Designing a helical minibinder against a PemK/MazF family toxin

This site asks a small helical binder to cover greasy side chains while also accommodating the charges and exposed backbone groups among them. Burying hydrocarbon is generally favorable, but a polar group that loses its water needs a new partner. The target is a type II toxin-antitoxin system PemK/MazF family toxin from a Dehalococcoidia bacterium, and the site spans its N-terminal helix and nearby loops, strands and helical turns.

Target sequence: MSIKNAFSRLGITGRKIQRGEVYLVADDLIILPKTRLPSKPDREPHESRPVLILQTNLDNDDPVYATILVAPLSRRVDLQDQRDFKLSAGQAGLEHDSIVQLGLTQPVLKIDLQGEALGRVDDITMNDIDAVLAANLGLIERPQPR

Starting binder, 66 residues: DSLEEQLDMIDRMFEHIKNHPRAEVLIELLIGMLDDSPDGRAAKRRLRRLKREAKRFRIARERAAR

Predicted starting complex, target first:
């Protein structure tokens, strides 16, 4: 097999990964804070975690750019703070309400995205997510509650 | 695509991921997919060299974290 075909099979080329899609990633590949109470675990071992694709499609489509920026999702909506965005059940194929932990945006390898996307967050909701992300990066003032 | 173009893809991918904790895993997967044609053997030689470099980066990171 040629190197170009090998890249394609690993999902580095030819695999259509789009910003706004949600994929599963093995839980142990996601970096999460250790500062949770024993009675309220933020993470369970041996499971996959949904992640939201935040990376520009220019880099998603780049055949030699092997990483992809993602934000993990958590069903612990009670832990939401100003760095997070709440997604309602039904968005992106999600069965439960979730928070997008945009403060934990981090790279994973494209090869570590499991299977096909669960779904895609709609464009209007992605605009709201983008505002929170921009605020987290200091590019705009943090949105105020209405 | 020429061998030169294929080796350039490998070098550019490596410069991007050389410090990633799973760089060696990615490189090993690529090696396992290549055939034993002359181009395949040349690509494997390049990837094995780069895997050794990725190992050196990993060991240096582990030492700095201690």
């Amino acid at each position: 097999m040629s190197i170009k075909n090998a890249f394609s099979r690993l999902g580095i080329t030819g695999r259509k990964i789009q910003r706004g899609e949600v994929y599963l990633v093995a839980d142990d590949l996601i970096i999460l804070p250790k500062t949770r109470l024993p009675s309220k675990p933020d993470r369970e071992p041996h499971e996959s975690r949904p992640v939201l694709i935040l990376q520009t499609n220019l880099d998603n489509d780049d055949p030699v750019y092997a990483t992809i920026l993602v934000a993990p999702l958590s069903r612990r909506v009670d832990l939401q703070d100003q760095r997070d965005f709440k997604l309602s059940a039904g968005q992106a194929g999600l069965e439960h309400d979730s928070i997008v932990q945009l403060g934990l945006t981090q790279p994973v390898l494209k090869i570590d995205l499991q299977g096909e996307a669960l779904g895609r967050v709609d464009d209007i909701t992605m605009n709201d997510i983008d505002a929170v992300l921009a605020a987290n990066l200091g590019l705009i003032e943090r949105p105020q509650p209405r | 695509d020429s061998l030169e173009e294929q080796l350039d893809m490998i070098d550019r991918m490596f410069e991007h991921i050389k410090n990633h904790p799973r760089a060696e895993v990615l490189i090993e997967l690529l090696i396992g997919m290549l055939d034993d044609s002359p181009d395949g053997r040349a690509a494997k030689r390049r990837l094995r060299r780069l895997k050794r470099e990725a190992k050196r980066f990993r060991i240096a990171r582990e030492r700095a974290a201690r």

All structures and binding effects described here are computed predictions, and none has been measured. Each round makes one replacement in the working design, meaning the best binder so far. The replaced residue always belongs to the binder.

1. L34→N changes a leucine in the loop after the binder's second helix, where it rests against target I3. The replacement is predicted to be tolerated, with no real gain, so L34 stays. Asparagine only grazes target M1, S2 and I3, while binder Q6 picks up a contact with target S2. Leucine may be contributing little here, since giving up its hydrophobic contact makes so little difference.

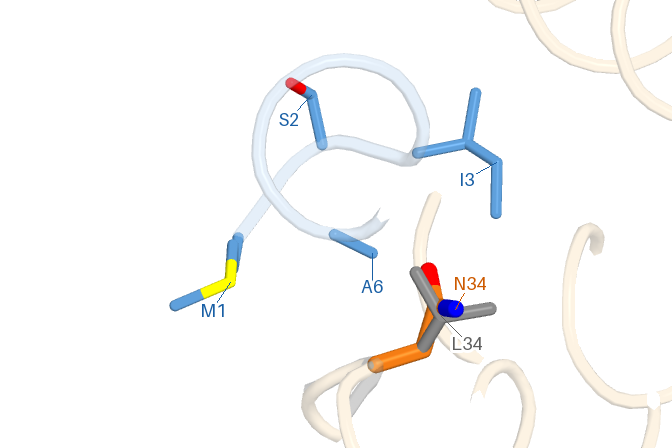
L34→N, with the old side chain in gray, the new one in orange, and target M1, S2, I3 and A6 in blue. Dashes in these pictures mark polar contacts in a single prediction; some don't hold up in repeat predictions, and the text doesn't count them.

2. R22→P alters the loop between the first two helices, where arginine lies against target L29 and forms a salt bridge with target D112. The variant is a poorer predicted binder and is set aside. It cannot be placed reliably on the target, so its contacts are unknown. Losing the charge pair is a plausible cause, and proline may also restrict the loop.

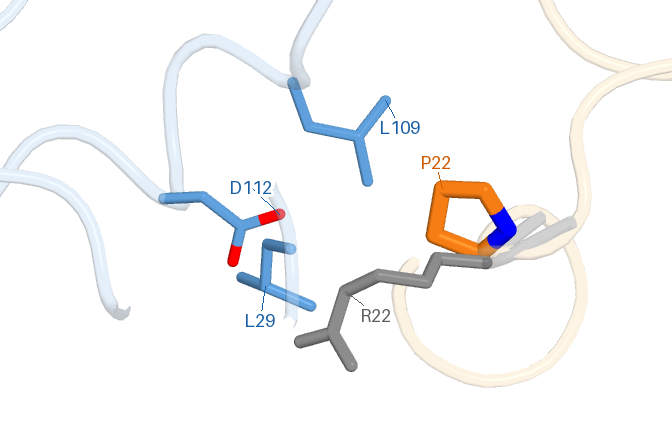
R22→P, with the variant laid onto the earlier design's pose beside target L29, L109 and D112.

3. H16→N replaces a first-helix histidine that touches target Y65, A66 and T67 and hydrogen bonds to both the backbone and side chain of T67. This is predicted to be strongly advantageous, and N16 enters the working design. Asparagine keeps the T67 bonds and the Y65 contact and adds a bond to the backbone of target A66. Binder H20 also gains a bond to the backbone of target P107. The compact amide, both a donor and an acceptor, probably matches this exposed backbone better than the ring does.

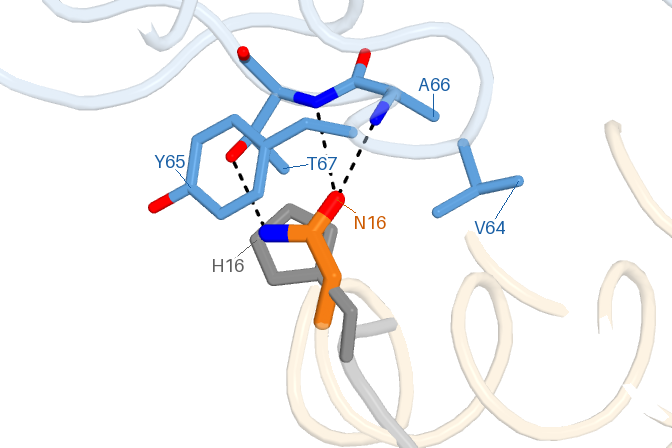
H16→N beside target V64, Y65, A66 and T67.

4. L29→Q puts an amide in place of a second-helix leucine that only brushes target L10 and I111. The prediction is severely damaging, and leucine is retained. Glutamine lies against target L10 and binder I17 meets target A66, but the bond from binder H20 to target P107 disappears. A polar group may be costly beside this hydrophobic patch, even where the original contact looks slight.

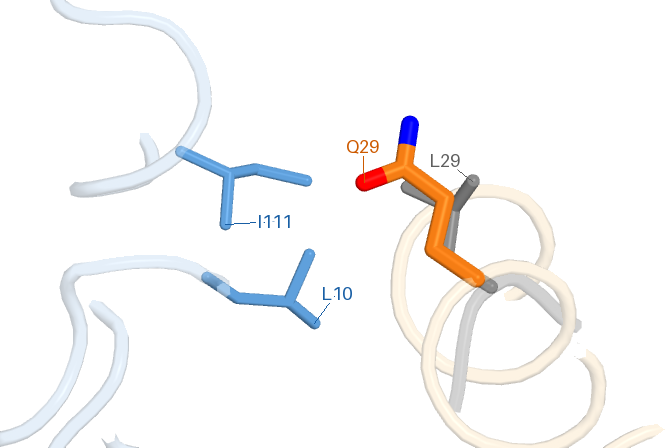
Binder L29→Q near target L10 and I111.

5. Q6→F introduces an aromatic ring on the first helix, where glutamine contacts target I3. The result is a much poorer predicted binder, so Q6 stays. Phenylalanine reaches both I3 and F7 of the target, yet binder I10 loses target I3, binder L26 loses target I12, and binder H20 loses its bond to target P107. The ring seems to win its local contact by disturbing the fit elsewhere.

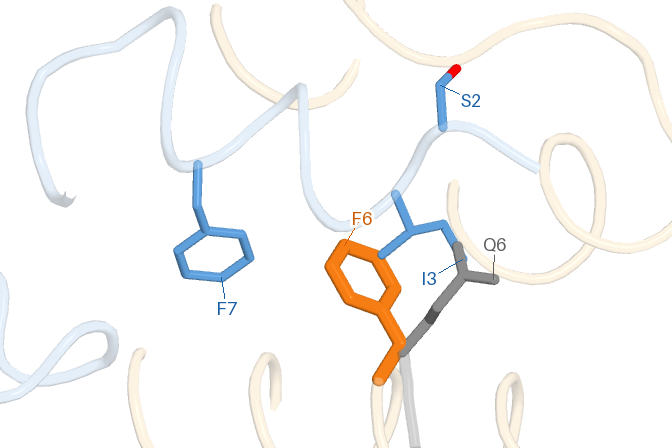
Q6→F with target S2, I3 and F7.

6. D1→E lengthens the binder's first side chain, which forms a salt bridge with target K4 in the working design. Predicted binding is essentially unchanged, and D1 is kept. Glutamate makes no lasting contact with the target. The bridge is probably worth little, as is common for a charge pair at a mobile chain end.

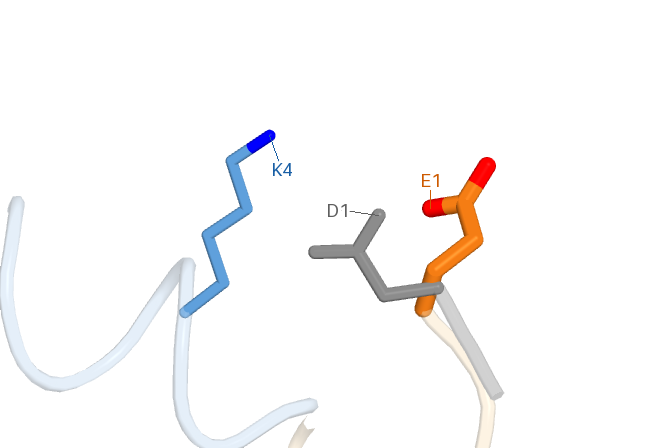
D1→E and target K4.

7. L26→S swaps a second-helix leucine, nestled against target I12 and I111, for a small polar residue. This is predicted to be highly damaging and is not carried forward. No dependable bound arrangement emerges for the variant. The likely explanation is that serine has neither the reach nor the hydrocarbon surface to cover the two isoleucines.

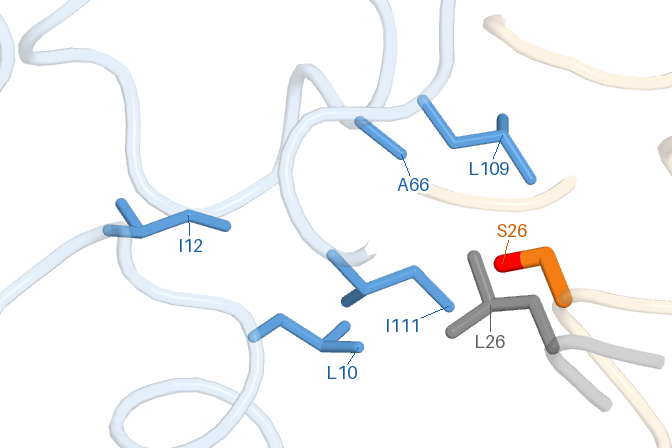
L26→S among target L10, I12, A66, L109 and I111.

8. L34→F enlarges the loop leucine, which now touches target S2 and I3. The variant is a poorer predicted binder, leaving the working design as it is. Phenylalanine spreads over target M1, I3 and A6, and binder L29 settles against target L10, but binder N16 loses its close packing with target T67. Extra bulk in this loop may shift the binder at the expense of a distant contact.

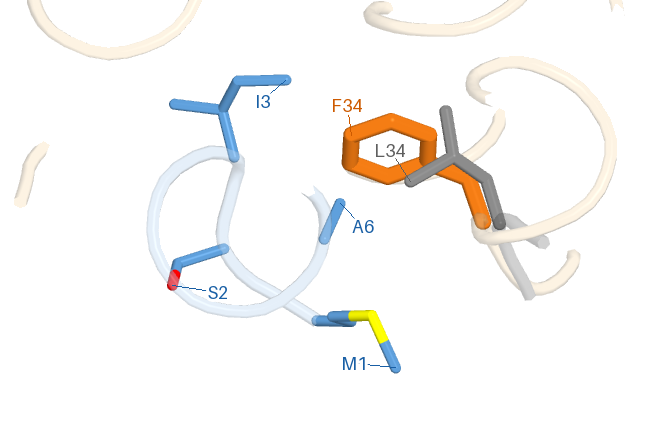
L34→F beside target M1, S2, I3 and A6.

9. L34→V shortens that same leucine next to target S2 and I3. Valine is predicted to be highly advantageous and joins N16 in the working design. It touches only target I3, and nothing is gained elsewhere, so the contacts do not explain the improvement. With asparagine neutral and phenylalanine damaging, one reading is that this position suits a side chain that is both small and nonpolar.

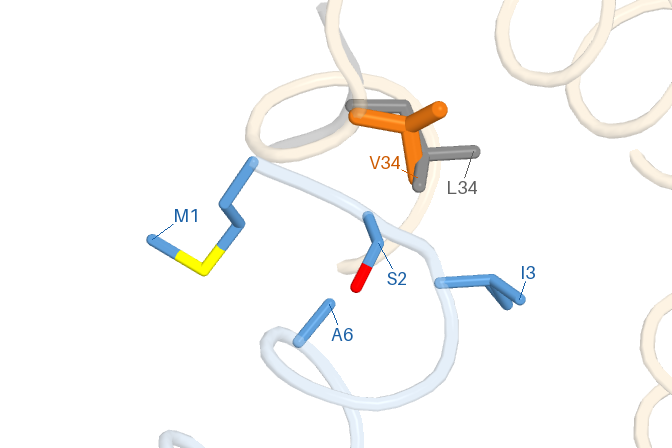
L34→V beside target M1, S2, I3 and A6.

10. R22→I exchanges the loop arginine, which lies along target L29 and L109 and pairs with target D112, for a branched hydrocarbon. Predicted binding suffers greatly, and R22 remains. The variant's position on the target is too uncertain to read contacts from. Since both isoleucine and proline fare poorly, the site probably needs arginine's long reach, its positive tip, or both.

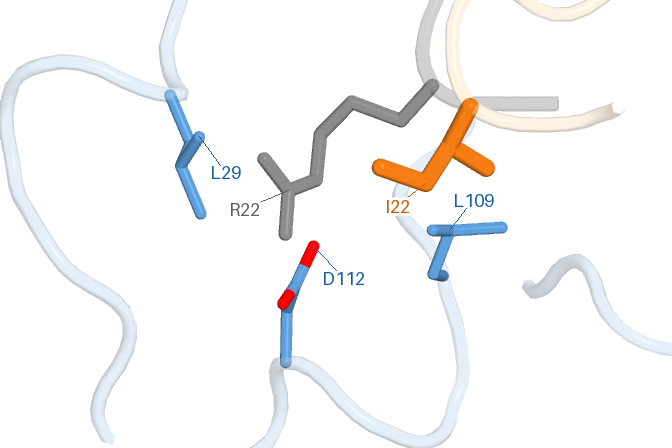
R22→I with target L29, L109 and D112.

11. D35→Q removes a negative charge from the loop after the second helix, where aspartate touches target M1 and shares a backbone-to-backbone hydrogen bond with it. This gives a far poorer predicted binder and is dropped. Glutamine keeps those contacts and adds a bond to the M1 backbone, while binder M33 loses its own backbone bond to M1. Aspartate may support a loop shape that lets both binder residues engage the target's terminus.

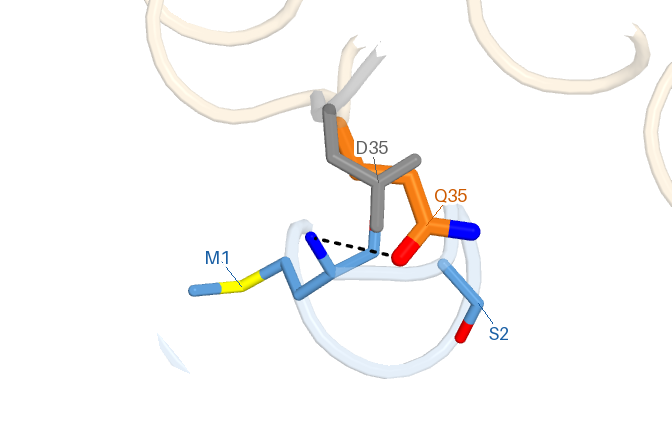
D35→Q next to target M1 and S2.

12. N16→L substitutes a similarly sized hydrocarbon for the asparagine that touches target Y65 and hydrogen bonds to target A66 and T67. The replacement is predicted to be very damaging, so N16 stays. Leucine keeps only the Y65 contact. Binder R12 also leaves target V64, and binder H20 leaves target P107. A side chain without a donor or acceptor presumably leaves the target's polar groups unsatisfied.

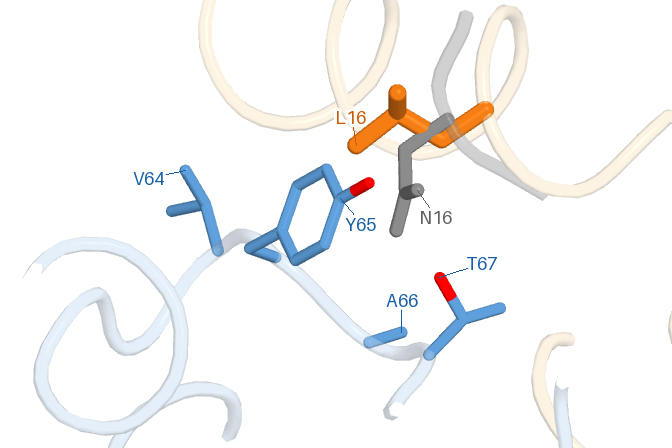
N16→L beside target V64, Y65, A66 and T67.

13. L30→V trims a second-helix leucine that sits among target I3, A6, F7 and L10. The variant is a much poorer predicted binder, and L30 is kept. Valine reaches only F7 and L10. New contacts appear, including binder M9 with target I3, but binder H20 parts from target P107 and binder M33 loses its backbone bond to target M1. Valine is probably too short to fill this space, and it is also less suited to a helix.

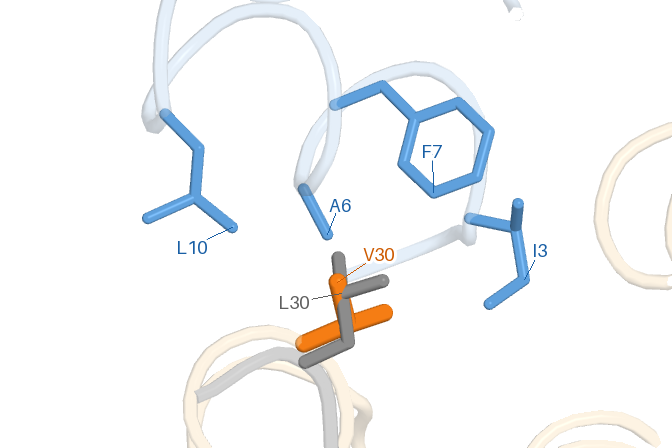
L30→V among target I3, A6, F7 and L10.

14. N16→P places proline in the first helix, at the asparagine bonded to target A66 and T67. The predicted effect is severely damaging, and the working design is unchanged. Proline has no persistent target contact. Binder L29 gains target L10, but binder H20 loses target P107 and binder R22 loses target L109. Besides removing the amide, proline probably distorts the helix leading into that loop.

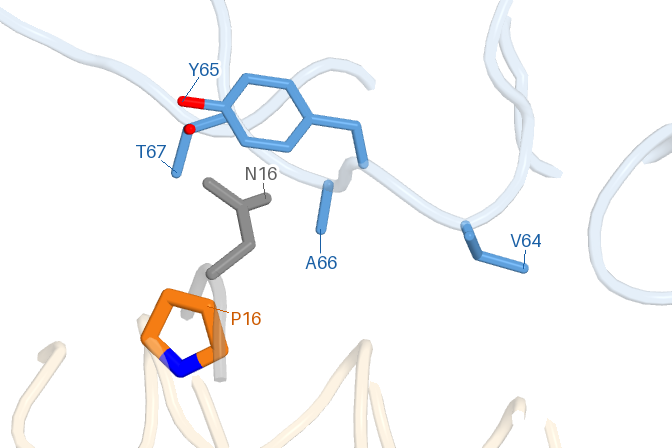
N16→P with target V64, Y65, A66 and T67.

15. D35→P constrains the backbone at the loop aspartate that bonds to target M1. This variant is a far poorer predicted binder, so D35 remains. Proline still touches M1, but the backbone bonds to it from binder positions 35 and 33 are gone, and binder V34 loses target I3. Gains at binder Q6 and L29 do not compensate. Proline lacks a backbone NH and, like glutamine, may upset the loop's shape.

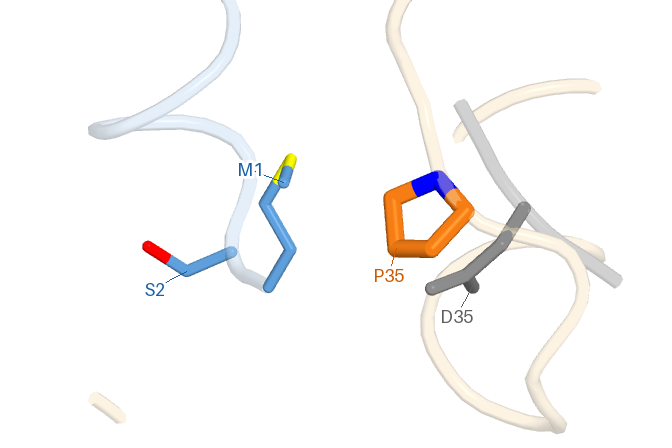
D35→P next to target M1 and S2.

16. N16→M puts a long, flexible side chain where asparagine meets target Y65, A66 and T67. It is predicted to be strongly damaging and is discarded. Methionine touches only Y65, and although binder L29 gains target L10, binder H20 and R22 lose target P107 and L109 respectively. Leucine, proline and methionine all lose the hydrogen bonds to T67 that histidine and asparagine make, which points to polar bonding as this position's job.

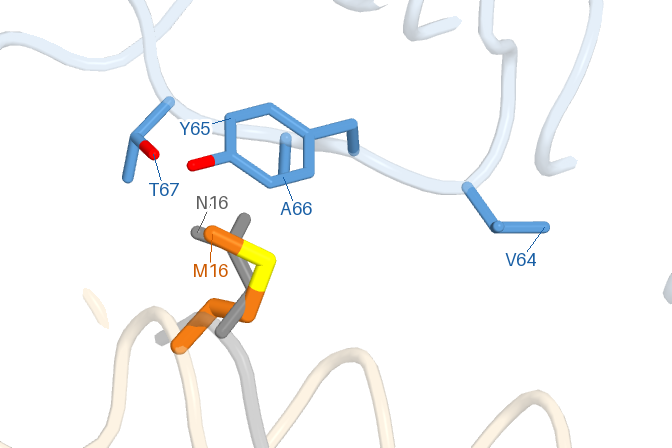
N16→M beside target V64, Y65, A66 and T67.

17. M33→L changes the end of the second helix, where methionine contacts target M1, A6, R9 and L10 and makes a backbone bond with M1. Leucine is predicted to be advantageous and is carried forward with N16 and V34. It keeps the same partners, and binder L29 now rests against target L10. That added contact also appears in poorer variants, so it is unlikely to explain the gain alone. Leucine may fill the space with less flexibility to lose on binding.

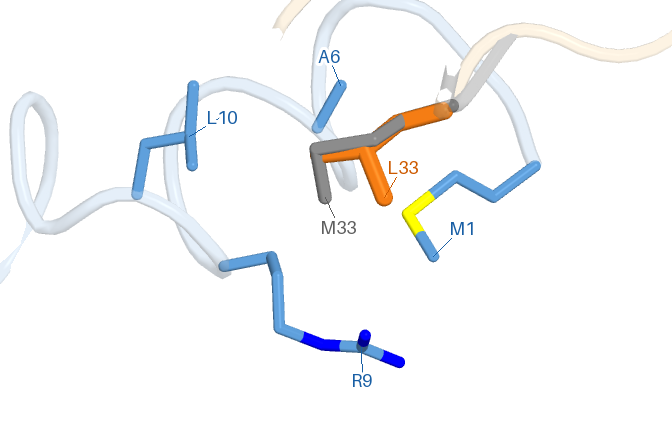
M33→L among target M1, A6, R9 and L10.

18. R46→E reverses a charge on the third helix, at an arginine with no sustained target contact. The replacement is predicted to be tolerated but brings no clear benefit, and R46 stays. Glutamate does not engage the target either, which probably explains why the reversal matters so little.

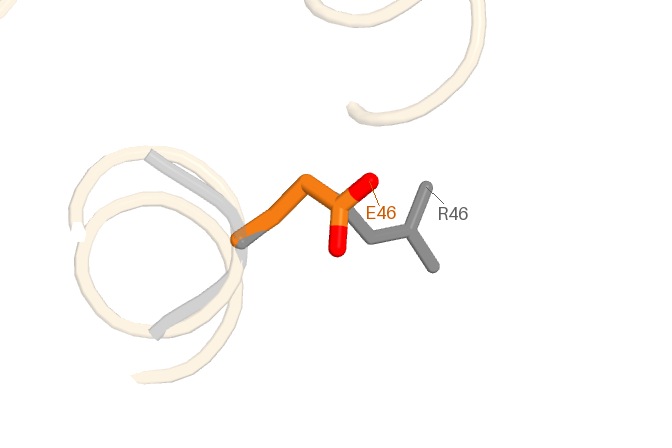
R46→E, with no target residue close enough to be drawn.

19. L33→E introduces a negative charge at the leucine that touches target M1, A6, R9 and L10. The result is a much poorer predicted binder, and L33 is retained. Glutamate forms a salt bridge with R9 and still touches A6 and L10, but loses M1 and the backbone bond to it. Binder D1 and Q6 gain contacts, while binder H20, L26 and V34 lose packing against target P107, I12 and I3 respectively. The bridge apparently cannot repay the cost of putting a carboxylate on a largely nonpolar patch.

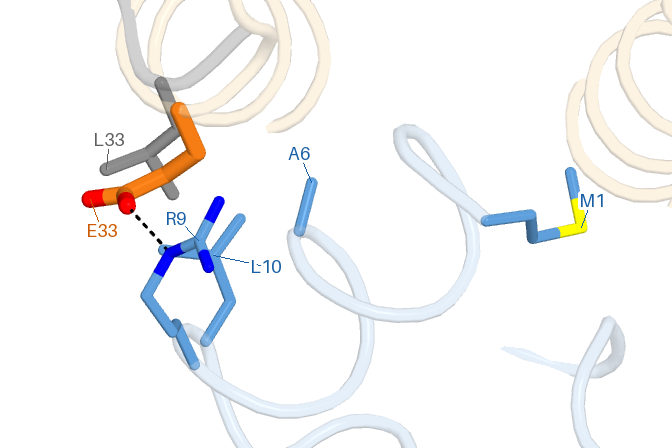
L33→E among target M1, A6, R9 and L10.

The best design overall carries H16→N, M33→L and L34→V. It is a far better predicted binder than the starting design, and its interface is modelled with confidence.

Final binder: DSLEEQLDMIDRMFENIKNHPRAEVLIELLIGLVDDSPDGRAAKRRLRRLKREAKRFRIARERAAR

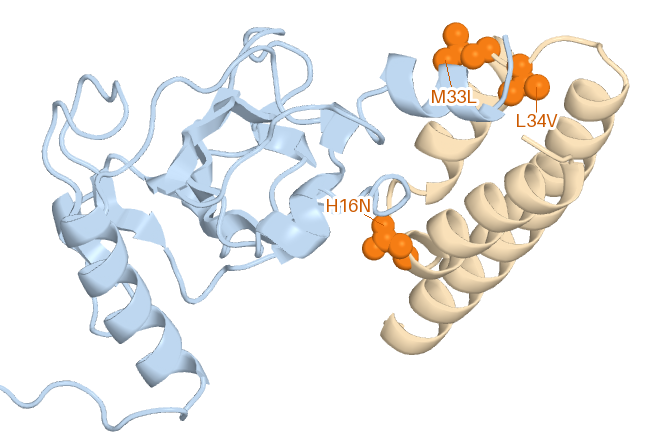
The whole final complex, with the target in pale blue, the binder in pale orange, and the side chains that differ from the start as orange spheres.

The predictions favor a binder with a closely fitted aliphatic face against the target's N-terminal helix and its neighbors. That means leucine at binder positions 26, 29, 30 and 33, together covering target A6, F7, L10, I12 and I111, and a compact valine at binder position 34 against target I3. Binder M9, I10 and M13 also contact this helix, although no replacement tests them.

Around that face, the predictions favor specific polar residues. Binder position 16 does best with asparagine, which bonds to target A66 and T67, and position 22 with arginine, which reaches target D112. Aspartate is preferred at binder position 35, where the backbone meets target M1. The bond from binder H20 to target P107 disappears in many poorer variants and may be a sign of a well-seated binder. Binder positions 1 and 46 each tolerate the one replacement tried.

The changes to avoid, on these predictions, are polar or shortened side chains in the binder's leucine face, phenylalanine at 6 or 34, nonpolar residues at 16 or 22, and glutamine or proline at 35. An added ring contact, hydrogen bond or salt bridge can come with weaker predicted binding when the rest of the interface loosens, so each replacement is best judged across the whole site.